Side-chain swaps in a minibinder against a Vibrio protein

The target is the bacteriophage T5 Orf172 DNA-binding domain-containing protein from Vibrio.

Target sequence: MTKESKAEGCIYIILNGTNPNEIKIGLTVDPPQRLKSLFSTSVPAPFIPKKIWYVDDMREAEKIAHCYMDGHRINKKREFFFLVTPSMSHQWAKPDSEMCGFDSADFYIDQYAEVIEEHWSSNGINFKRINVASCFKSKWNN

Starting binder: GKEKRRKIKERVFALFLVIAAQYEKITKISKKGVIDEILEKKMKSLKKKFKKVMKSGDEKDLKEFLKAKKELSKILYKLLKKIRK

Every structure and binding outcome described here is a computational prediction, and none is a measurement.

Q: What does Y77F do in the binder's third helix?

A: It brings a large predicted gain, and this design becomes the parent. Y77 lies against the target's I64, C67 and H119; F77 keeps these and adds Y68. The swap removes only a hydroxyl, which suggests that this largely nonpolar patch prefers a plain ring.

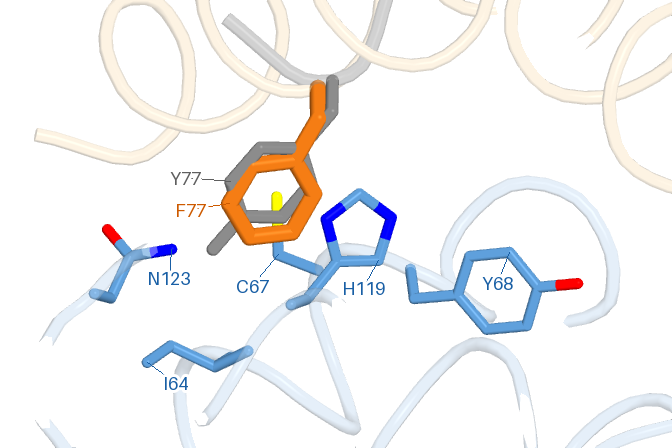
Y77F beside target I64, C67, Y68 and H119, with the old side chain gray, the new one orange and target residues blue. These views use one predicted model apiece and draw its polar contacts as dashes; the text counts only contacts that most of the models share.

Q: How do F16Y, A21L and K25Y in the first helix fare with F50Y in the second?

A: The result is a predicted loss, so the parent stays. The binder shifts, and both positions 16 and 50 let go of the target's W92. L21 reaches target H72, T85 and M88, but Y25 cannot keep lysine's salt bridge to target D70, though it hydrogen-bonds there. No single swap can be blamed.

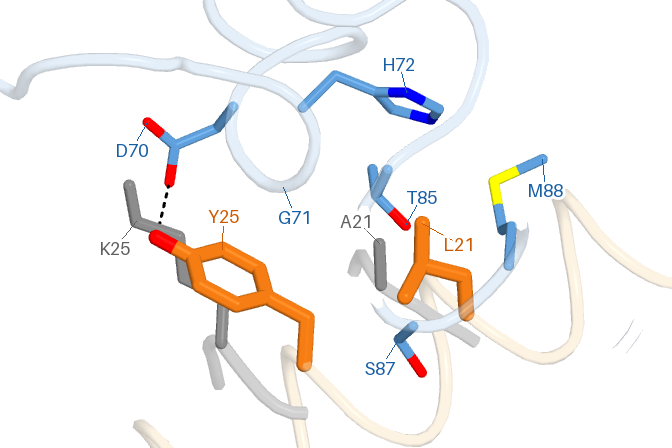
K25Y and A21L near target D70, G71, H72, T85 and M88.

Q: What follows from R11S, F16I, E24L and K81I together?

A: A large predicted loss follows, and the swaps are dropped. In the parent, R11, F16 and E24 rest on the target's Q111, W92 and M88 respectively, while K81 only grazes the surface. Shorter side chains may give up that support, but the complex cannot be modelled reliably enough to tell.

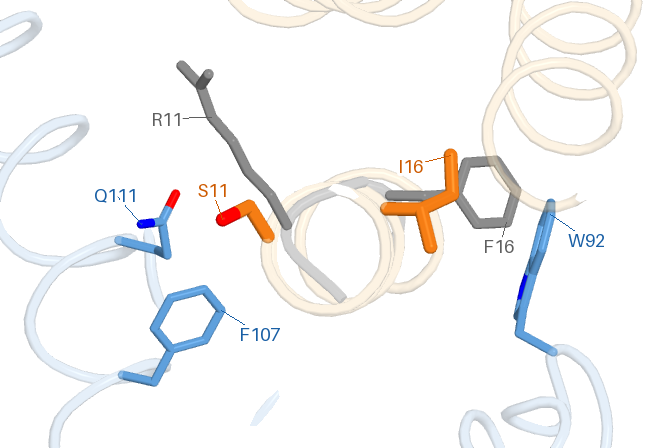
R11S and F16I with target W92, F107 and Q111.

Q: What happens with K25R alone?

A: It gives a predicted loss, and lysine stays. Both side chains form a salt bridge with the target's D70, but only lysine also hydrogen-bonds to that residue's backbone. The site appears to reward the fit of lysine's tip as well as its charge.

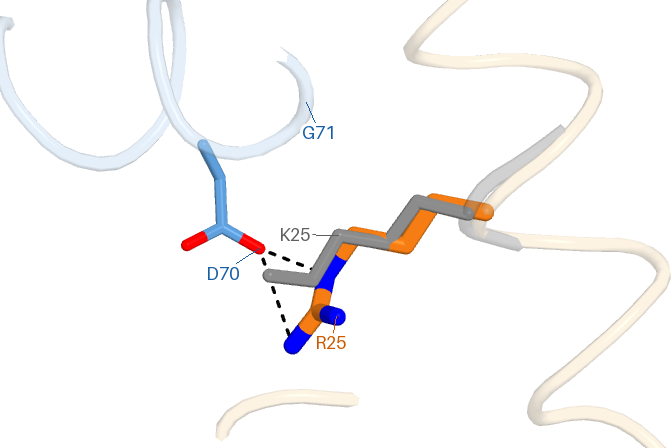
K25R beside target D70 and G71.

Q: What is the effect of L17N, in the first helix?

A: Predicted binding is about level, and the parent is retained. Leucine sits against the target's H72, V84 and M88. Asparagine gives up V84 but hydrogen-bonds to target T85, Y112 and the backbone of L83. These bonds plausibly offset the cost of burying a polar group.

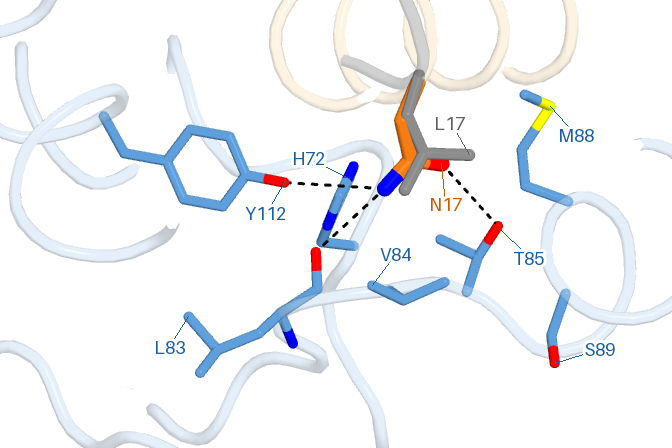
L17N among target H72, L83, V84, T85, M88 and Y112.

Q: How does the design with V18A, F77R, L80D and K81E perform?

A: It suffers a large predicted loss and is set aside. The parent's V18 nestles among target Y68, H72 and Y112, while its F77 and L80 cover the patch around target C67. Shrinking the valine and putting charges on that patch probably spoils the packing, though no dependable bound structure emerges to confirm it.

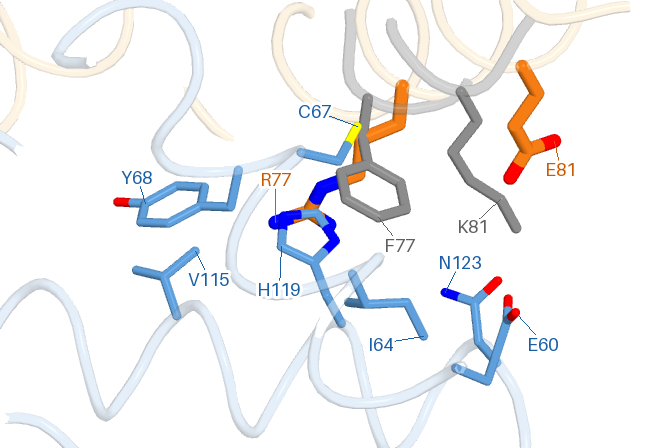
F77R and K81E, laid onto the parent's pose, near target E60, I64, C67, Y68 and H119.

Q: What does F50M do on its own?

A: The swap produces a predicted loss and is not kept. F50 leans on the target's W92, whereas M50 finds no lasting partner. Binder A20 and M43 now touch W92, but apparently do not make up for the ring.

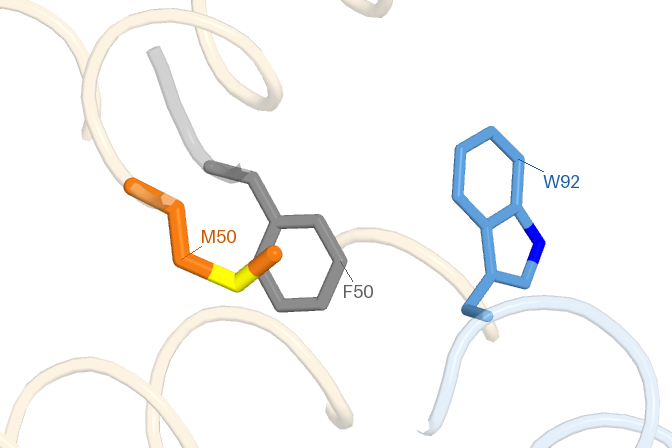
F50M beside target W92.

Q: What comes of combining R11K, L17N, F50Y and K81F?

A: A predicted gain makes this the new parent, with all four swaps carried forward. F81 settles on the target's K63, I64 and C67, where lysine made only glancing contact. N17 hydrogen-bonds to the side chain and backbone of target T85. K11 merely brushes target F107 and Q111, and Y50 trades target W92 for light contact with M88 and Q91. The added nonpolar packing at 81 is a plausible contributor, but that swap is not tested alone.

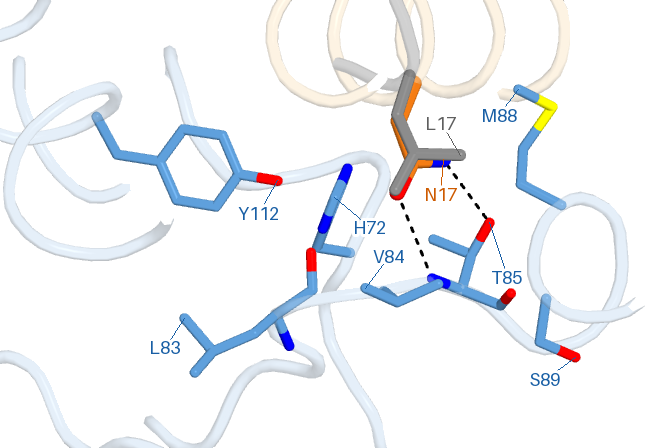
L17N with target H72, V84, T85 and M88.

Q: Does R84K, near the binder's C-terminus, make a difference?

A: The prediction hardly moves, so arginine stays. Lysine loses contact with the target's C67 but keeps the salt bridge to D70, and either residue sits near the like charge of target R73. Both positive side chains seem adequate here.

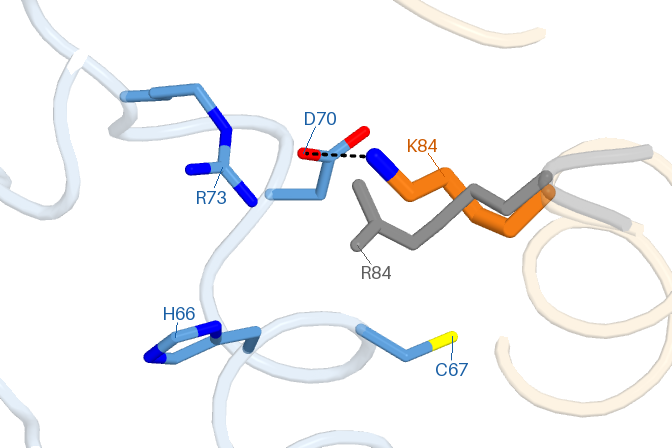
R84K near target C67, D70 and R73.

Q: How do K9H, Q22A, M54G and S73D fare as a group?

A: They bring a large predicted loss, leaving the parent in place. Binder positions 9 and 54 lose the target's W92, and A22 cannot make glutamine's hydrogen bond to the backbone of target Y68. Glycine may also loosen the second helix. The binder's D73 gains a hydrogen bond to target H119, seemingly too little to compensate.

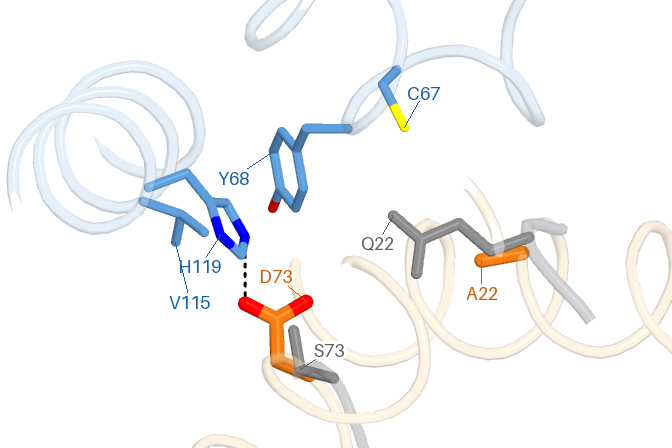
S73D and Q22A near target Y68, V115 and H119.

Q: What does E10M do in the first helix?

A: This swap yields a predicted gain and joins the parent. Glutamate lies against the target's W92 and F107; methionine lies against M99 and F107, and binder K11 now rests more fully on F107 too. An uncharged, flexible chain probably suits these greasy neighbours better than a carboxylate.

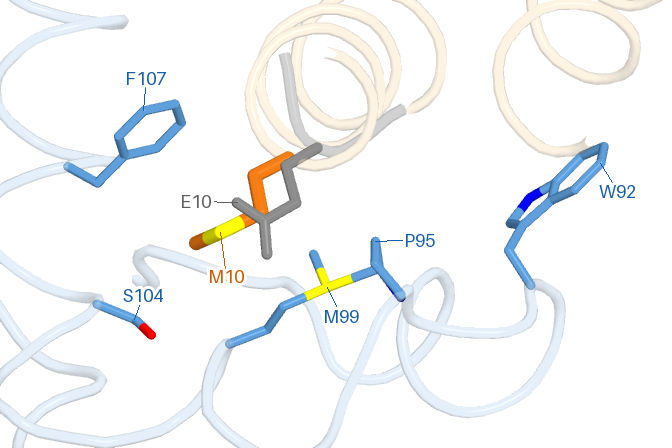
E10M among target W92, M99 and F107.

Q: What results from K9G, V18A, K25R and F81H?

A: The outcome is a large predicted loss, and none is adopted. A18 no longer reaches the target's H72, H81 retains only C67, and R25 again misses the backbone of D70. Binder N17 also loses its bond to the backbone of target T85. K25R is harmful alone, but the thinner packing and a helix-weakening glycine may add to the damage.

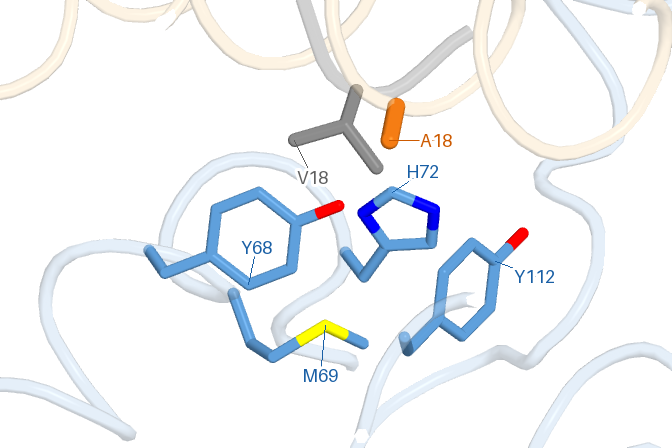
V18A beside target Y68, H72 and Y112.

Q: How does the parent respond to K11M, F13I, F16H and Y50R?

A: It shows a predicted loss, so these swaps are discarded. M11 keeps lysine's partners. F13 spans the target's V84, M88, M99 and Y108, whereas I13 reaches only M88 and W92. H16 leaves M88, and R50 exchanges tyrosine's packing on M88 and W92 in the parent for a hydrogen bond to target Q91. Reduced cover of this nonpolar area is a likely cause.

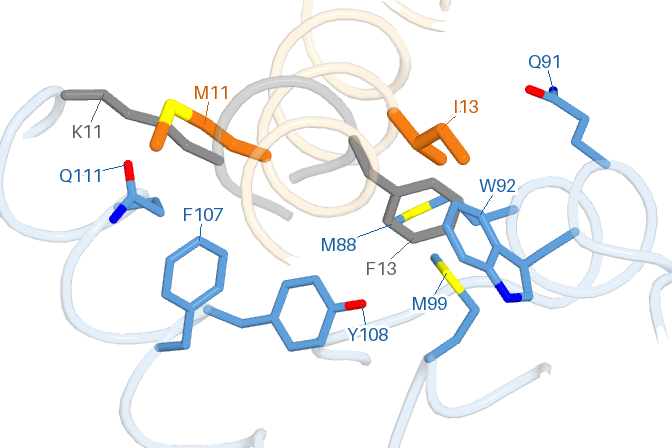
F13I and K11M near target M88, W92, M99, F107, Y108 and Q111.

Q: What happens when A21F adds a ring to the first helix?

A: There is no appreciable predicted change, and alanine remains. The ring touches only the target's G71, as alanine does. Elsewhere, binder M10 gains target Y108 while binder F13 loses it, among other small exchanges. The bulk seems tolerated but unused.

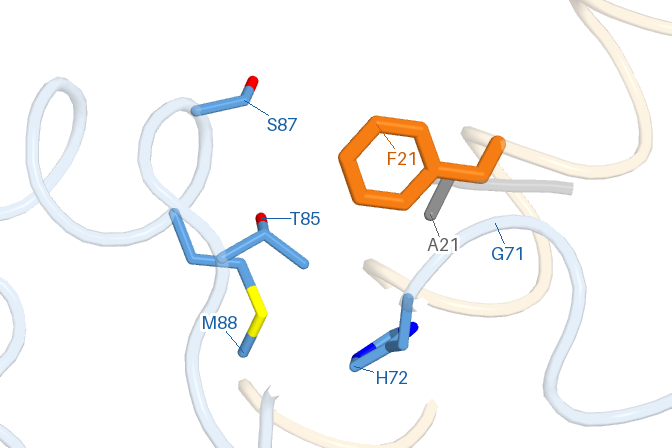
A21F near target G71, H72 and M88.

Q: What is the effect of V18I?

A: A predicted loss keeps valine in place. Isoleucine retains the target's Y68, H72 and Y112 and adds M69, yet binder F13, A14 and F16 lose target Y108, Q111 and M88 respectively. The extra carbon may nudge the helix out of its seat.

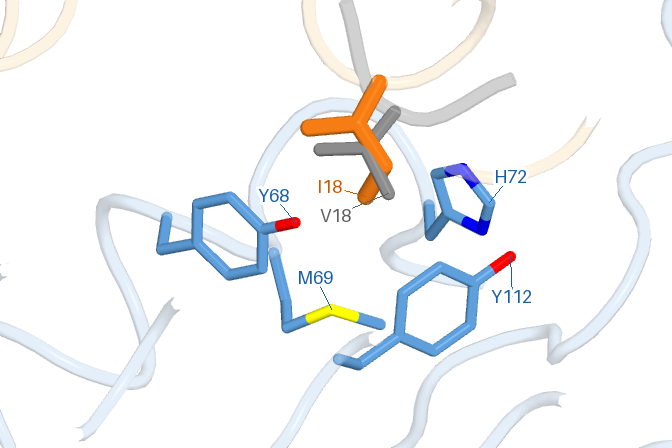
V18I among target Y68, M69, H72 and Y112.

Q: How do F13L, A14K, L15F and Y50N work out together?

A: They cause a large predicted loss and are rejected. The parent's A14 fits against target Y108, Q111 and Y112, where lysine may be too big, and its L15 only skims the surface. The swaps at 13 and 50 remove rings from the area around target M88. With no trustworthy model of this complex, these explanations remain tentative.

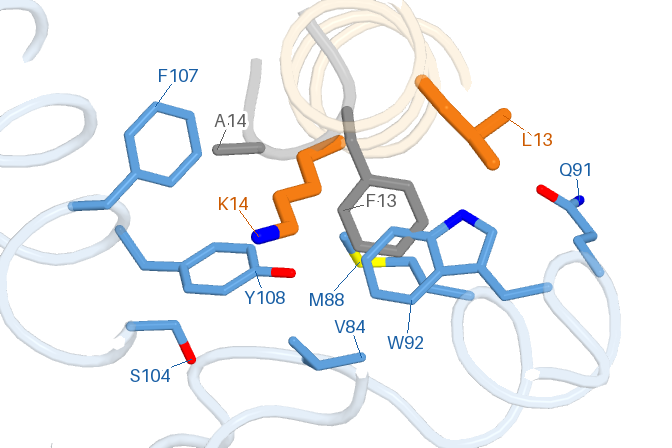
F13L and A14K near target V84, M88, W92, F107 and Y108.

The best design carries E10M, R11K, L17N, F50Y, Y77F and K81F. It has a confidently modelled interface and a large predicted gain over the start.

Final binder: GKEKRRKIKMKVFALFNVIAAQYEKITKISKKGVIDEILEKKMKSLKKKYKKVMKSGDEKDLKEFLKAKKELSKILFKLLFKIRK

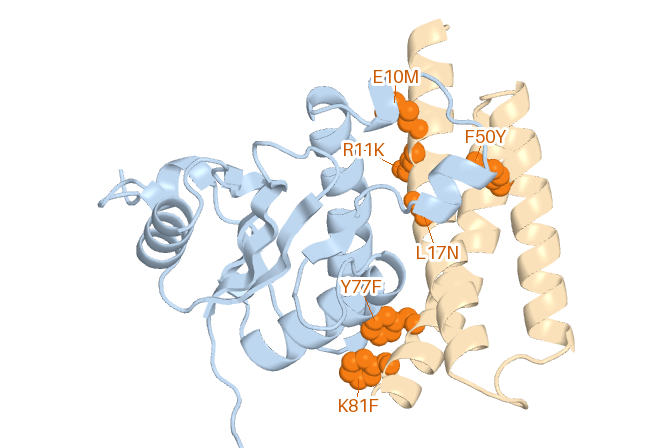
The final complex, with the target pale blue, the binder pale orange and side chains that differ from the start as orange spheres.

The predictions favor nonpolar cover of two target areas. Around I64, C67 and Y68, they prefer phenylalanine to tyrosine at binder position 77. From M88 to F107 and Y108, they prefer methionine to glutamate at binder 10 and, on the evidence of combined swaps, phenylalanine at 13. Rings at binder 16, 50 and 81 and a small residue at 14 also fit, though mostly judged in groups. Binder 18 appears size-sensitive, with valine the best residue tried.

Among polar contacts, the predictions favor lysine at binder 25 for both the charge and backbone of target D70. Binder Q22 holds the backbone of target Y68, while 17 accepts leucine or a hydrogen-bonding asparagine, and 84 either arginine or lysine. Bulk at 21 earns nothing. The predictions argue against methionine at 50 and isoleucine at 18 and, less directly, against charges on the target's I64 patch or glycines within the binder's helices.